Interviewer: The target is a winged helix-turn-helix transcriptional regulator from Prevotellaceae, possibly one domain of it, and the binder is an antibody Fv.

Target: MEGTTKHKECPIHYYPTRKGGQKTKETILRLIASNPSISSIEMAKTIGINRSAISKHLKKLKEEGIIERQGPAKGGIWKIR

Starting design: VH: QVQLVQSGAEVKKPGSSVKVSCKASGGTFSNYEVGWVRQAPGQGLEWVGSVIPISGKANYARKFQGRVTITADKSSNIAYMELTSLRFEDTAVYYCARDESELFLPIPLFSLHDLDVWGQGTTVTVSS VL: QSALTQPPSASGSPGQSVTISCTGTYNPETLRLDYSWYQQHAGKVPKLMIFESSERPSGVPDRFSGSKSGNTASLTVSGLQAEDEADYYCSSYAVLVGELVFGGGTKLTVL

The two are predicted to dock like this:
């Protein structure tokens, strides 16, 4: 007899993997490329992690020179360099 | 300890098609991106494409667009790669391979950076 | 023809260190964040040796190390052993276009 393990389509939340930081950073870049005006709240919703984790990745990407913020803190856009 | 077991060697004529299978054993792969990599005799590794079995979405290298179809049957844990209009230069060993990390994000986010788990390879020979 | 260029061969004597380079062209539209390295012995399937440019999977000896600088990744094999004789491939994923690319490979010979 099969168990009750029929898993419904997963919600947006998957459990973390050992390479999760790389995949999160990559997804942020894809979201920025498709919508440069995307907010950290929207990124957090789409990726399924909290907003503080998004902010940490964004800060790191900025420090690495991969992205920059153009315009005001509210209403600005992200640019991939 | 997931293992990827591929179908046996194929000998094909130019202009025909081949379909190679890749079955996961010792686990499921519906939550993983499965890639296909080929290697012609004496040559290097070349990515062909990949599929995300849970969504059914596939991604192909530009070189193979129009000639390759990559699919998966998540209920049987089998992925397939079909290459059509075969040419002599398609003679190669075809590997399926997989990231050991589960999909972190929802569909259809292709992200196959690393191939931790490899099938044994399927030799496809195109000769007249 | 590959976007990642490797020397076709490299060699060293037992106990020496050998570094294999992997150079991509800069292209902001394809953006590459990290590099991986694979070892392939003759007649065998490839084995992942380095991921995320410098990380080793479990079971890979620490004499294999990876690094990157700009658009060049490097694999260094220190304390060279006969069993290290193999082909080595770098790879990188072009994040925005979704393409995995391998270098042309380097045949490492242990003298």

Where do they meet?

Designer: Mainly along the target helix carrying Q22, K23, E26, L29 and R30, with R18 and K19 just before it and hydrophobic I66 and I80 nearby. Binder residues take H: or L: for heavy or light chain, target residues have no prefix, and numbering is sequential along each chain. All structures and binding effects here are computed, so they are plausible estimates rather than measurements.

Interviewer: Does H:S101E/H:H113N/L:Y93L strengthen or weaken the complex?

Designer: It is predicted to strengthen it, and this candidate becomes the parent for further mutations. H:H113 hydrogen-bonds to E26, whereas asparagine's amide bonds to both Q22 and E26. H:E101 rests against K19 as the serine does, and L:L93 gives up tyrosine's hydrogen bond to R30. The extra bond to Q22 may help, but three mutations arrive together.

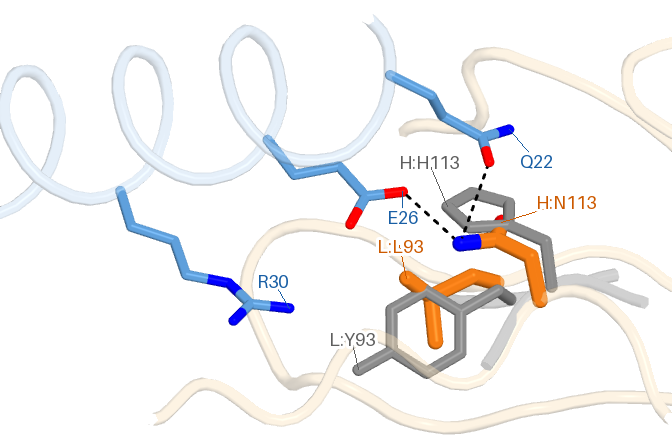
H:H113N and L:Y93L beside Q22, E26 and R30, with old side chains gray, new ones orange and target residues blue. Here and below, any dashes link polar atoms that lie close in one sampled model; only those that persist from model to model count as bonds in the text.

Interviewer: What does H:L103A/L:G98E do to affinity?

Designer: Predicted affinity increases, and both mutations carry forward. L:G98 hardly reaches R30, while glutamate lies against it and forms a salt bridge. H:L103A exchanges a glancing contact with K23 for one with Y15. The new charge pair is the likelier explanation, though it is not isolated.

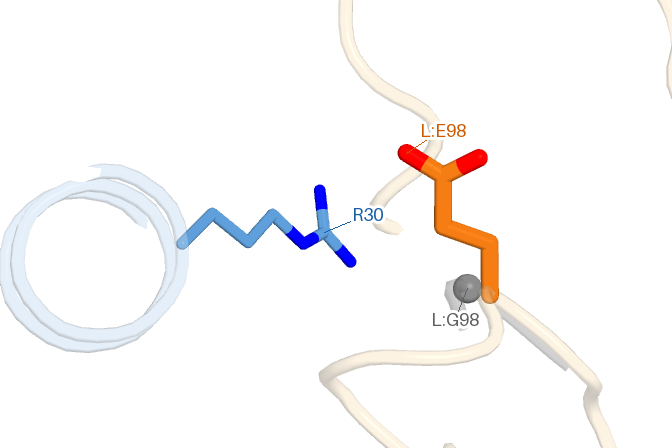
L:G98E beside target R30.

Interviewer: How would you characterise binding with L:L33Y?

Designer: Impaired, in the prediction, so the parent stays. This CDR-L1 leucine sits against K25, E26 and L29. Tyrosine keeps K25 but reaches toward L61, I66 and E64, hydrogen-bonding to the last. Meanwhile L:L31 loses I66 and L:L96 loses L29, suggesting that the ring disturbs its neighbours' packing.

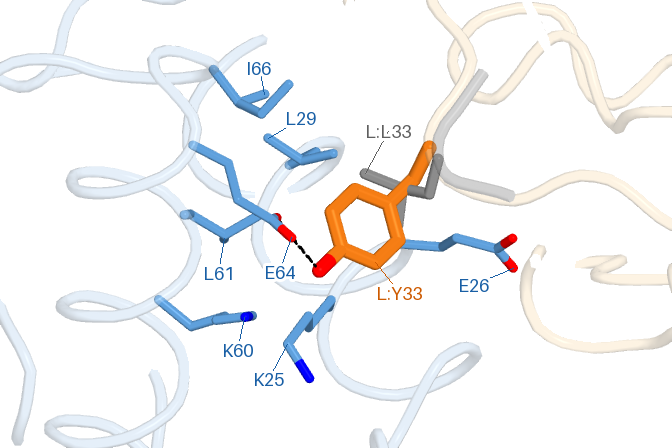
L:L33Y among target K25, E26, L29, K60, L61, E64 and I66.

Interviewer: How does H:D99Y/H:L105V/L:L93Y bind compared with the parent?

Designer: It is expected to bind far more weakly. In the parent, H:D99 forms a salt bridge with K23, H:L105 has no lasting contact, and L:L93 grazes E26 and R30. Removing the acid could matter, but the candidate has no reliable placement from which to read new contacts.

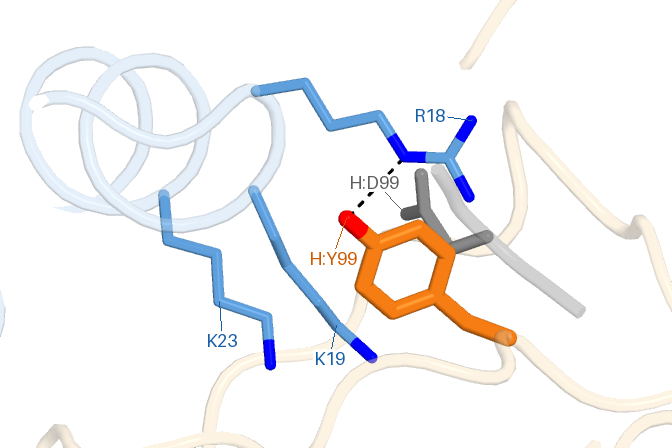
H:D99Y with target R18, K19 and K23.

Interviewer: Is the complex stronger or weaker with L:Y26R/L:E55D/L:V95E?

Designer: Much weaker, as modelled, with no trustworthy pose. The parent's L:Y26 leans on R81 and bonds to its backbone, L:V95 contacts E26 and R30, and L:E55 only brushes K19. Arginine near R81 and glutamate near E26 could each bring like charges together.

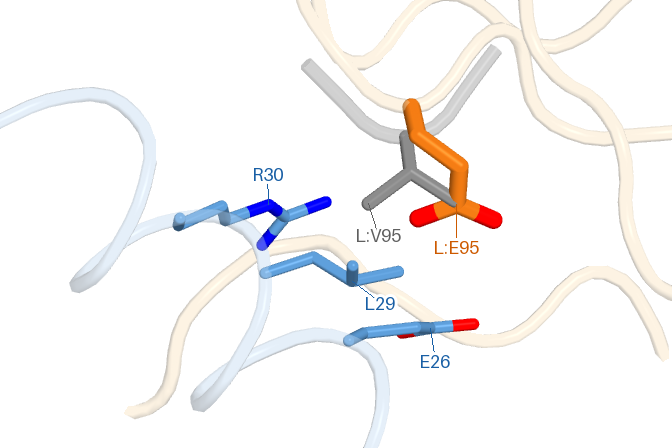
L:V95E laid onto the parent's pose, with target E26, L29 and R30.

Interviewer: How does L:L93Y alone affect affinity?

Designer: Computed affinity falls sharply. This restores the starting tyrosine in CDR-L3, but not its original hydrogen bond to R30. Both side chains merely skim E26 and R30, so the contacts do not explain why leucine is favored in this background.

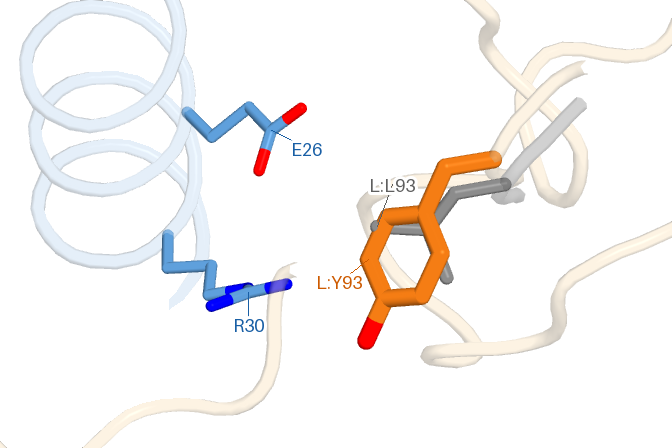
L:L93Y beside target E26 and R30.

Interviewer: What is the binding outcome of H:E100P/H:P106L/H:I107L?

Designer: Predicted binding is essentially unchanged, and the parent is kept. H:P100 grazes R18 as the glutamate does, H:L106 loses proline's faint contacts with T46 and I47, and H:L107 preserves packing against T46. Elsewhere, K23 gains H:F104 and loses its bridge to H:D99. These CDR-H3 positions seem tolerant, unless opposing effects cancel.

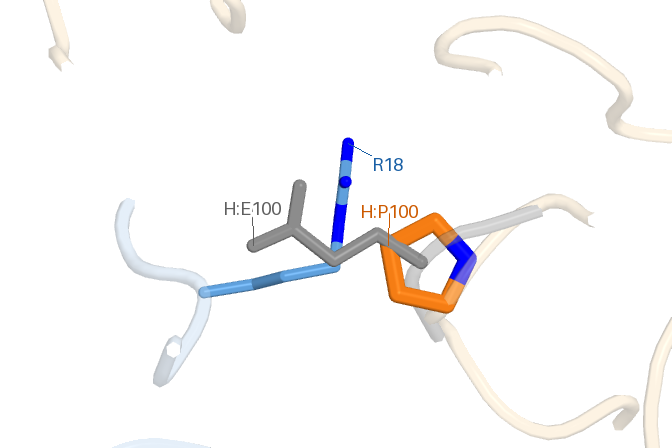
H:E100P near target R18, with the parent laid onto the new pose.

Interviewer: How does H:D99I compare with the parent?

Designer: It is predicted to bind far more weakly, and no dependable pose emerges. Isoleucine cannot replace aspartate's salt bridge to K23. Since the previous candidate loses that bridge without evident cost, the aspartate may also matter for loop shape or for its charge near this basic patch.

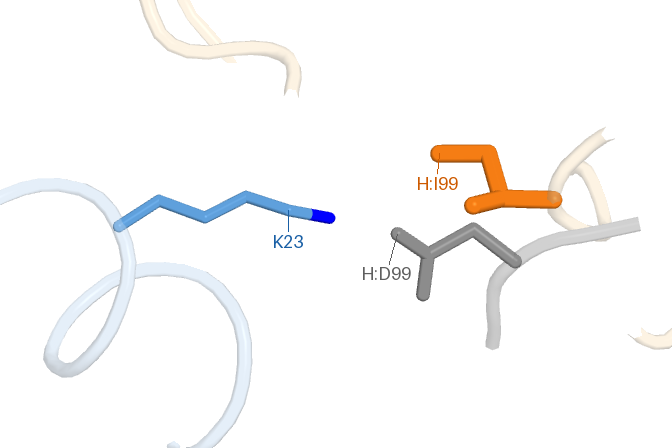
H:D99I with target K23.

Interviewer: Does L:L96K strengthen or weaken the complex?

Designer: It greatly weakens the modelled complex, leaving the placement uncertain. L:L96 nestles among L29, R30, A33 and I80. Lysine would put a positive charge into a largely hydrophobic patch beside an arginine, which is probably costly.

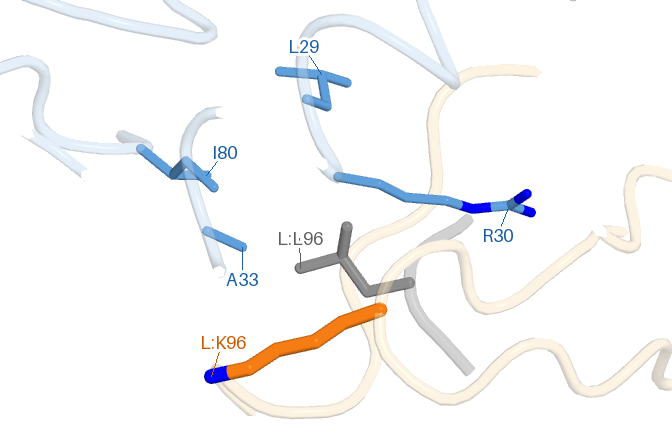
L:L96K with target L29, R30, A33 and I80.

Interviewer: What happens to affinity with L:Y26K/L:E52Q/L:L96F?

Designer: Predicted affinity decreases. L:F96 keeps the leucine's partners, but the pose moves and L:L31 loses I66. L:K26 gives up tyrosine's hold on R81, while L:E52Q trades contact with K19 for Q22. Either the missing tyrosine or the bulkier phenylalanine could contribute.

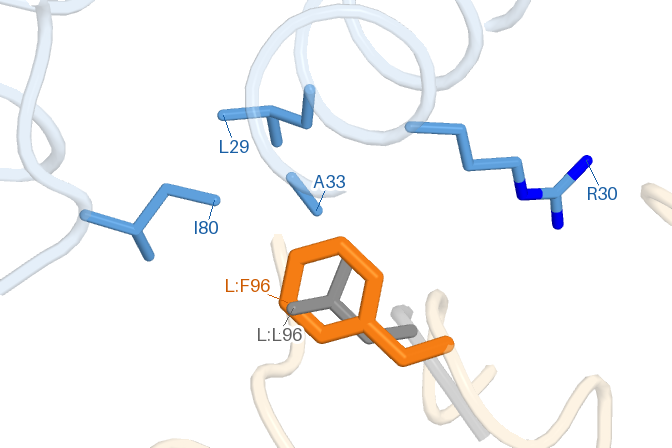
L:L96F with target L29, R30, A33 and I80.

Interviewer: Characterise binding with H:F110D/L:E98L.

Designer: Binding is predicted to be impaired. H:F110 makes a backbone hydrogen bond to R30, whereas aspartate holds no steady contact. L:L98 still lies against R30 but cannot form glutamate's salt bridge. Both mutations remove polar interactions with the same arginine, a plausible shared cause.

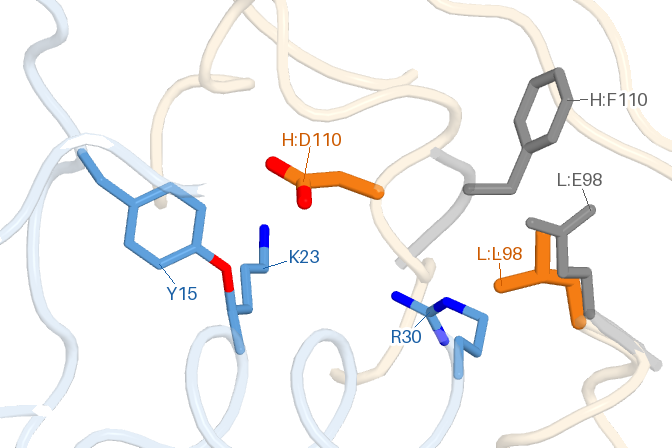
L:E98L and H:F110D with target Y15, K23 and R30.

Interviewer: How does H:L109I bind relative to the parent?

Designer: More tightly, by prediction, and it becomes the parent. Leucine just brushes R30, while isoleucine settles against K23 in a shifted pose. H:P106 gains G48, although H:D99 loses its K23 bridge and H:I107 leaves T46. Branching closer to the backbone may seat CDR-H3 better against the helix.

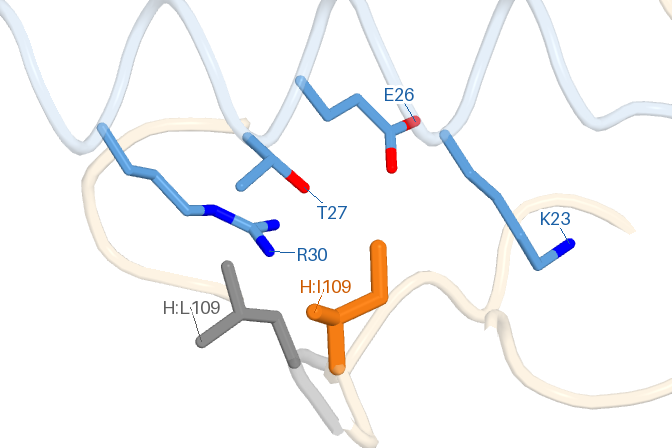
H:L109I with target K23, E26, T27 and R30, the earlier binder laid onto the new pose.

Interviewer: Does H:N113R/L:E55V/L:V95A make the complex stronger or weaker?

Designer: Far weaker, as computed. H:R113 gains a salt bridge to E26 in place of asparagine's hydrogen bonds to Q22 and E26. The pose moves, H:S111 loses its E26 bond, and H:I109 leaves K23. L:A95 keeps the backbone bond to R30 but loses valine's packing against L29 and R30, while L:E55V makes no steady contact before or after. The new charge pair apparently cannot offset these losses.

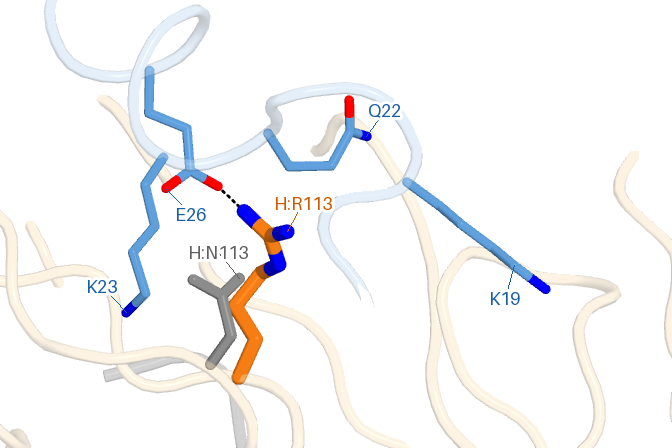
H:N113R with target K19, Q22, K23 and E26.

Interviewer: What is the effect of L:S58Q on affinity?

Designer: None is discernible in the prediction, so the parent stays. Serine's backbone bonds to the backbone of target H7, whereas glutamine rests against Y14 in an altered pose. One peripheral contact may simply substitute for another.

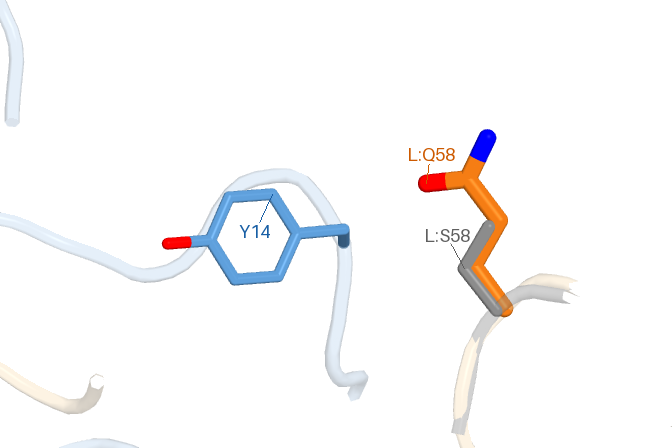
L:S58Q beside target Y14, with the parent laid onto the new pose.

Interviewer: How does binding fare with L:P28Y/L:L93R/L:L96W?

Designer: It is severely impaired in the prediction. L:R93 turns a faint contact into a salt bridge with E26, L:W96 retains leucine's partners, and L:P28Y swaps a light touch on I80 for one on R81. However, the binder shifts, and CDR-H3 loses contacts with G48, K23 and R30. Three larger side chains may crowd the interface.

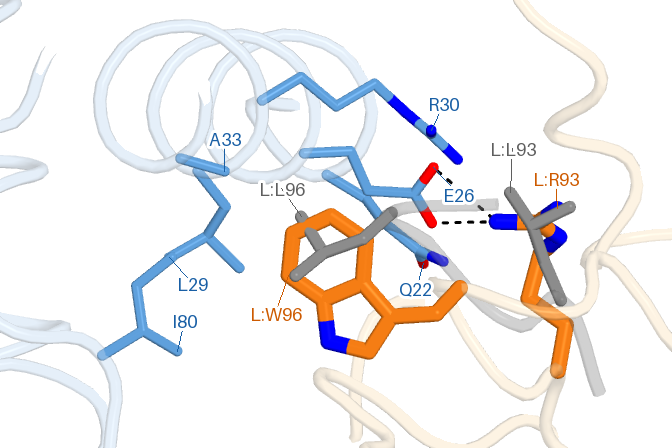
L:L96W and L:L93R with target Q22, E26, L29, R30, A33 and I80.

Interviewer: Describe how L:Y26E/L:L33N binds compared with the parent.

Designer: Far more weakly, as modelled, and without a credible pose. The parent's L:Y26 holds R81 and L:L33 covers L29. Glutamate might suit an arginine by charge, but it sacrifices the ring, and asparagine is a poor partner for leucine. Lost packing is a reasonable inference.

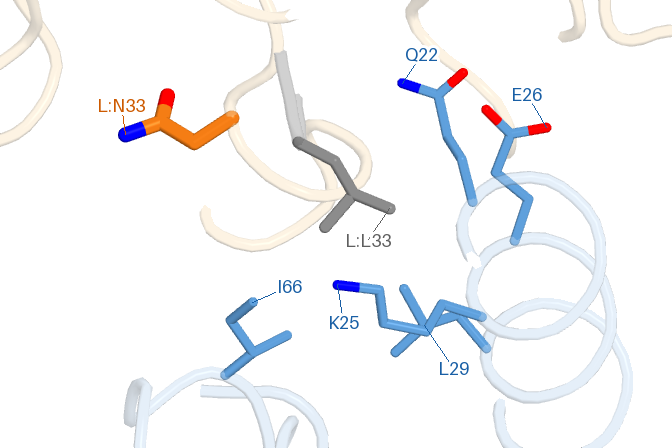
L:L33N laid onto the parent's pose, with target Q22, K25, E26, L29 and I66.

Interviewer: Does L:P28V/L:L31F/L:L96V strengthen or weaken the complex?

Designer: It is predicted to weaken it greatly. L:V28 makes firmer contact with I80 than proline does, and L:F31 adds I80 to L29 and I66. But the pose changes, and the shorter L:V96 keeps only A33, losing L29, R30 and I80. Extra CDR-L1 packing seemingly cannot replace that reach.

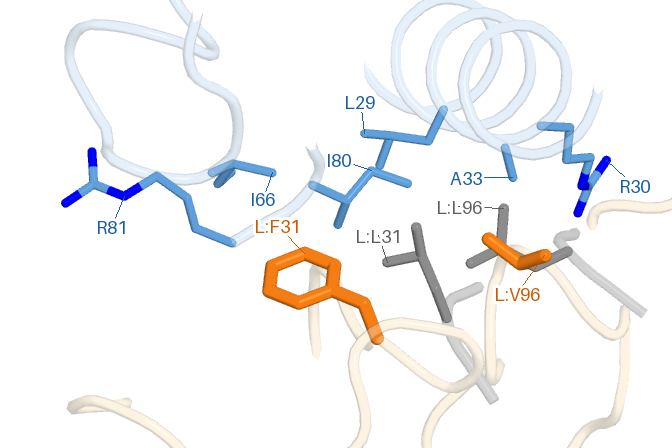
L:L96V and L:L31F with target L29, R30, A33, I66, I80 and R81.

Interviewer: How does affinity respond to H:F110M/L:L96I?

Designer: Expected affinity drops steeply. H:M110 preserves the backbone bond to R30, while L:I96 keeps L29 and A33 but loses R30 and I80. The binder moves, and H:N113 loses its Q22 bond. Leucine's shape may matter, though methionine could share the blame.

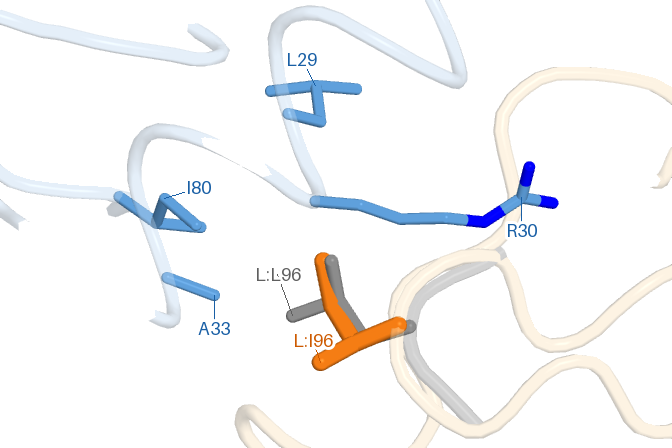
L:L96I with target L29, R30, A33 and I80.

Interviewer: Which design comes out best overall?

Designer: The one carrying H:S101E/H:L103A/H:L109I/H:H113N/L:Y93L/L:G98E. It is predicted to bind far better than the start, with moderate confidence in its interface.

Final design: VH: QVQLVQSGAEVKKPGSSVKVSCKASGGTFSNYEVGWVRQAPGQGLEWVGSVIPISGKANYARKFQGRVTITADKSSNIAYMELTSLRFEDTAVYYCARDEEEAFLPIPIFSLNDLDVWGQGTTVTVSS VL: QSALTQPPSASGSPGQSVTISCTGTYNPETLRLDYSWYQQHAGKVPKLMIFESSERPSGVPDRFSGSKSGNTASLTVSGLQAEDEADYYCSSLAVLVEELVFGGGTKLTVL

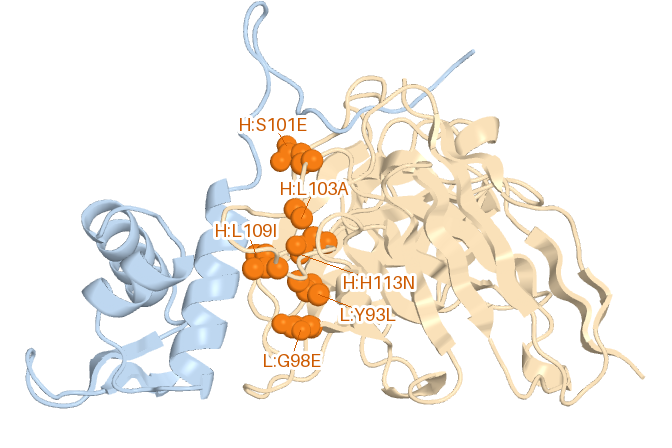
The whole final complex, with the target pale blue, the binder pale orange and side chains that differ from the start as orange spheres.

Interviewer: What does this target want from a binder?

Designer: The predictions favor acids facing its basic residues, with H:D99 and H:D114 at K19 and L:E98 at R30, which also takes backbone bonds from H:F110 and L:V95. They favor compact polar groups around Q22 and E26, namely H:S111, H:N113 and L:D34. Packing comes from H:I109 against K23, L:Y26 against R81, and aliphatic L:L31, L:L33, L:V95 and L:L96 around L29. Leucine is preferred at L:L93 and L:L96, since every candidate replacing either fares worse, though mostly alongside other mutations.

The predictions argue against hydrophobic replacements for H:D99, a positive charge at L:L96 and tyrosine at L:L33. Candidates that bring an arginine to E26 also fare poorly, suggesting that a new salt bridge is worth having only when the surrounding contacts survive.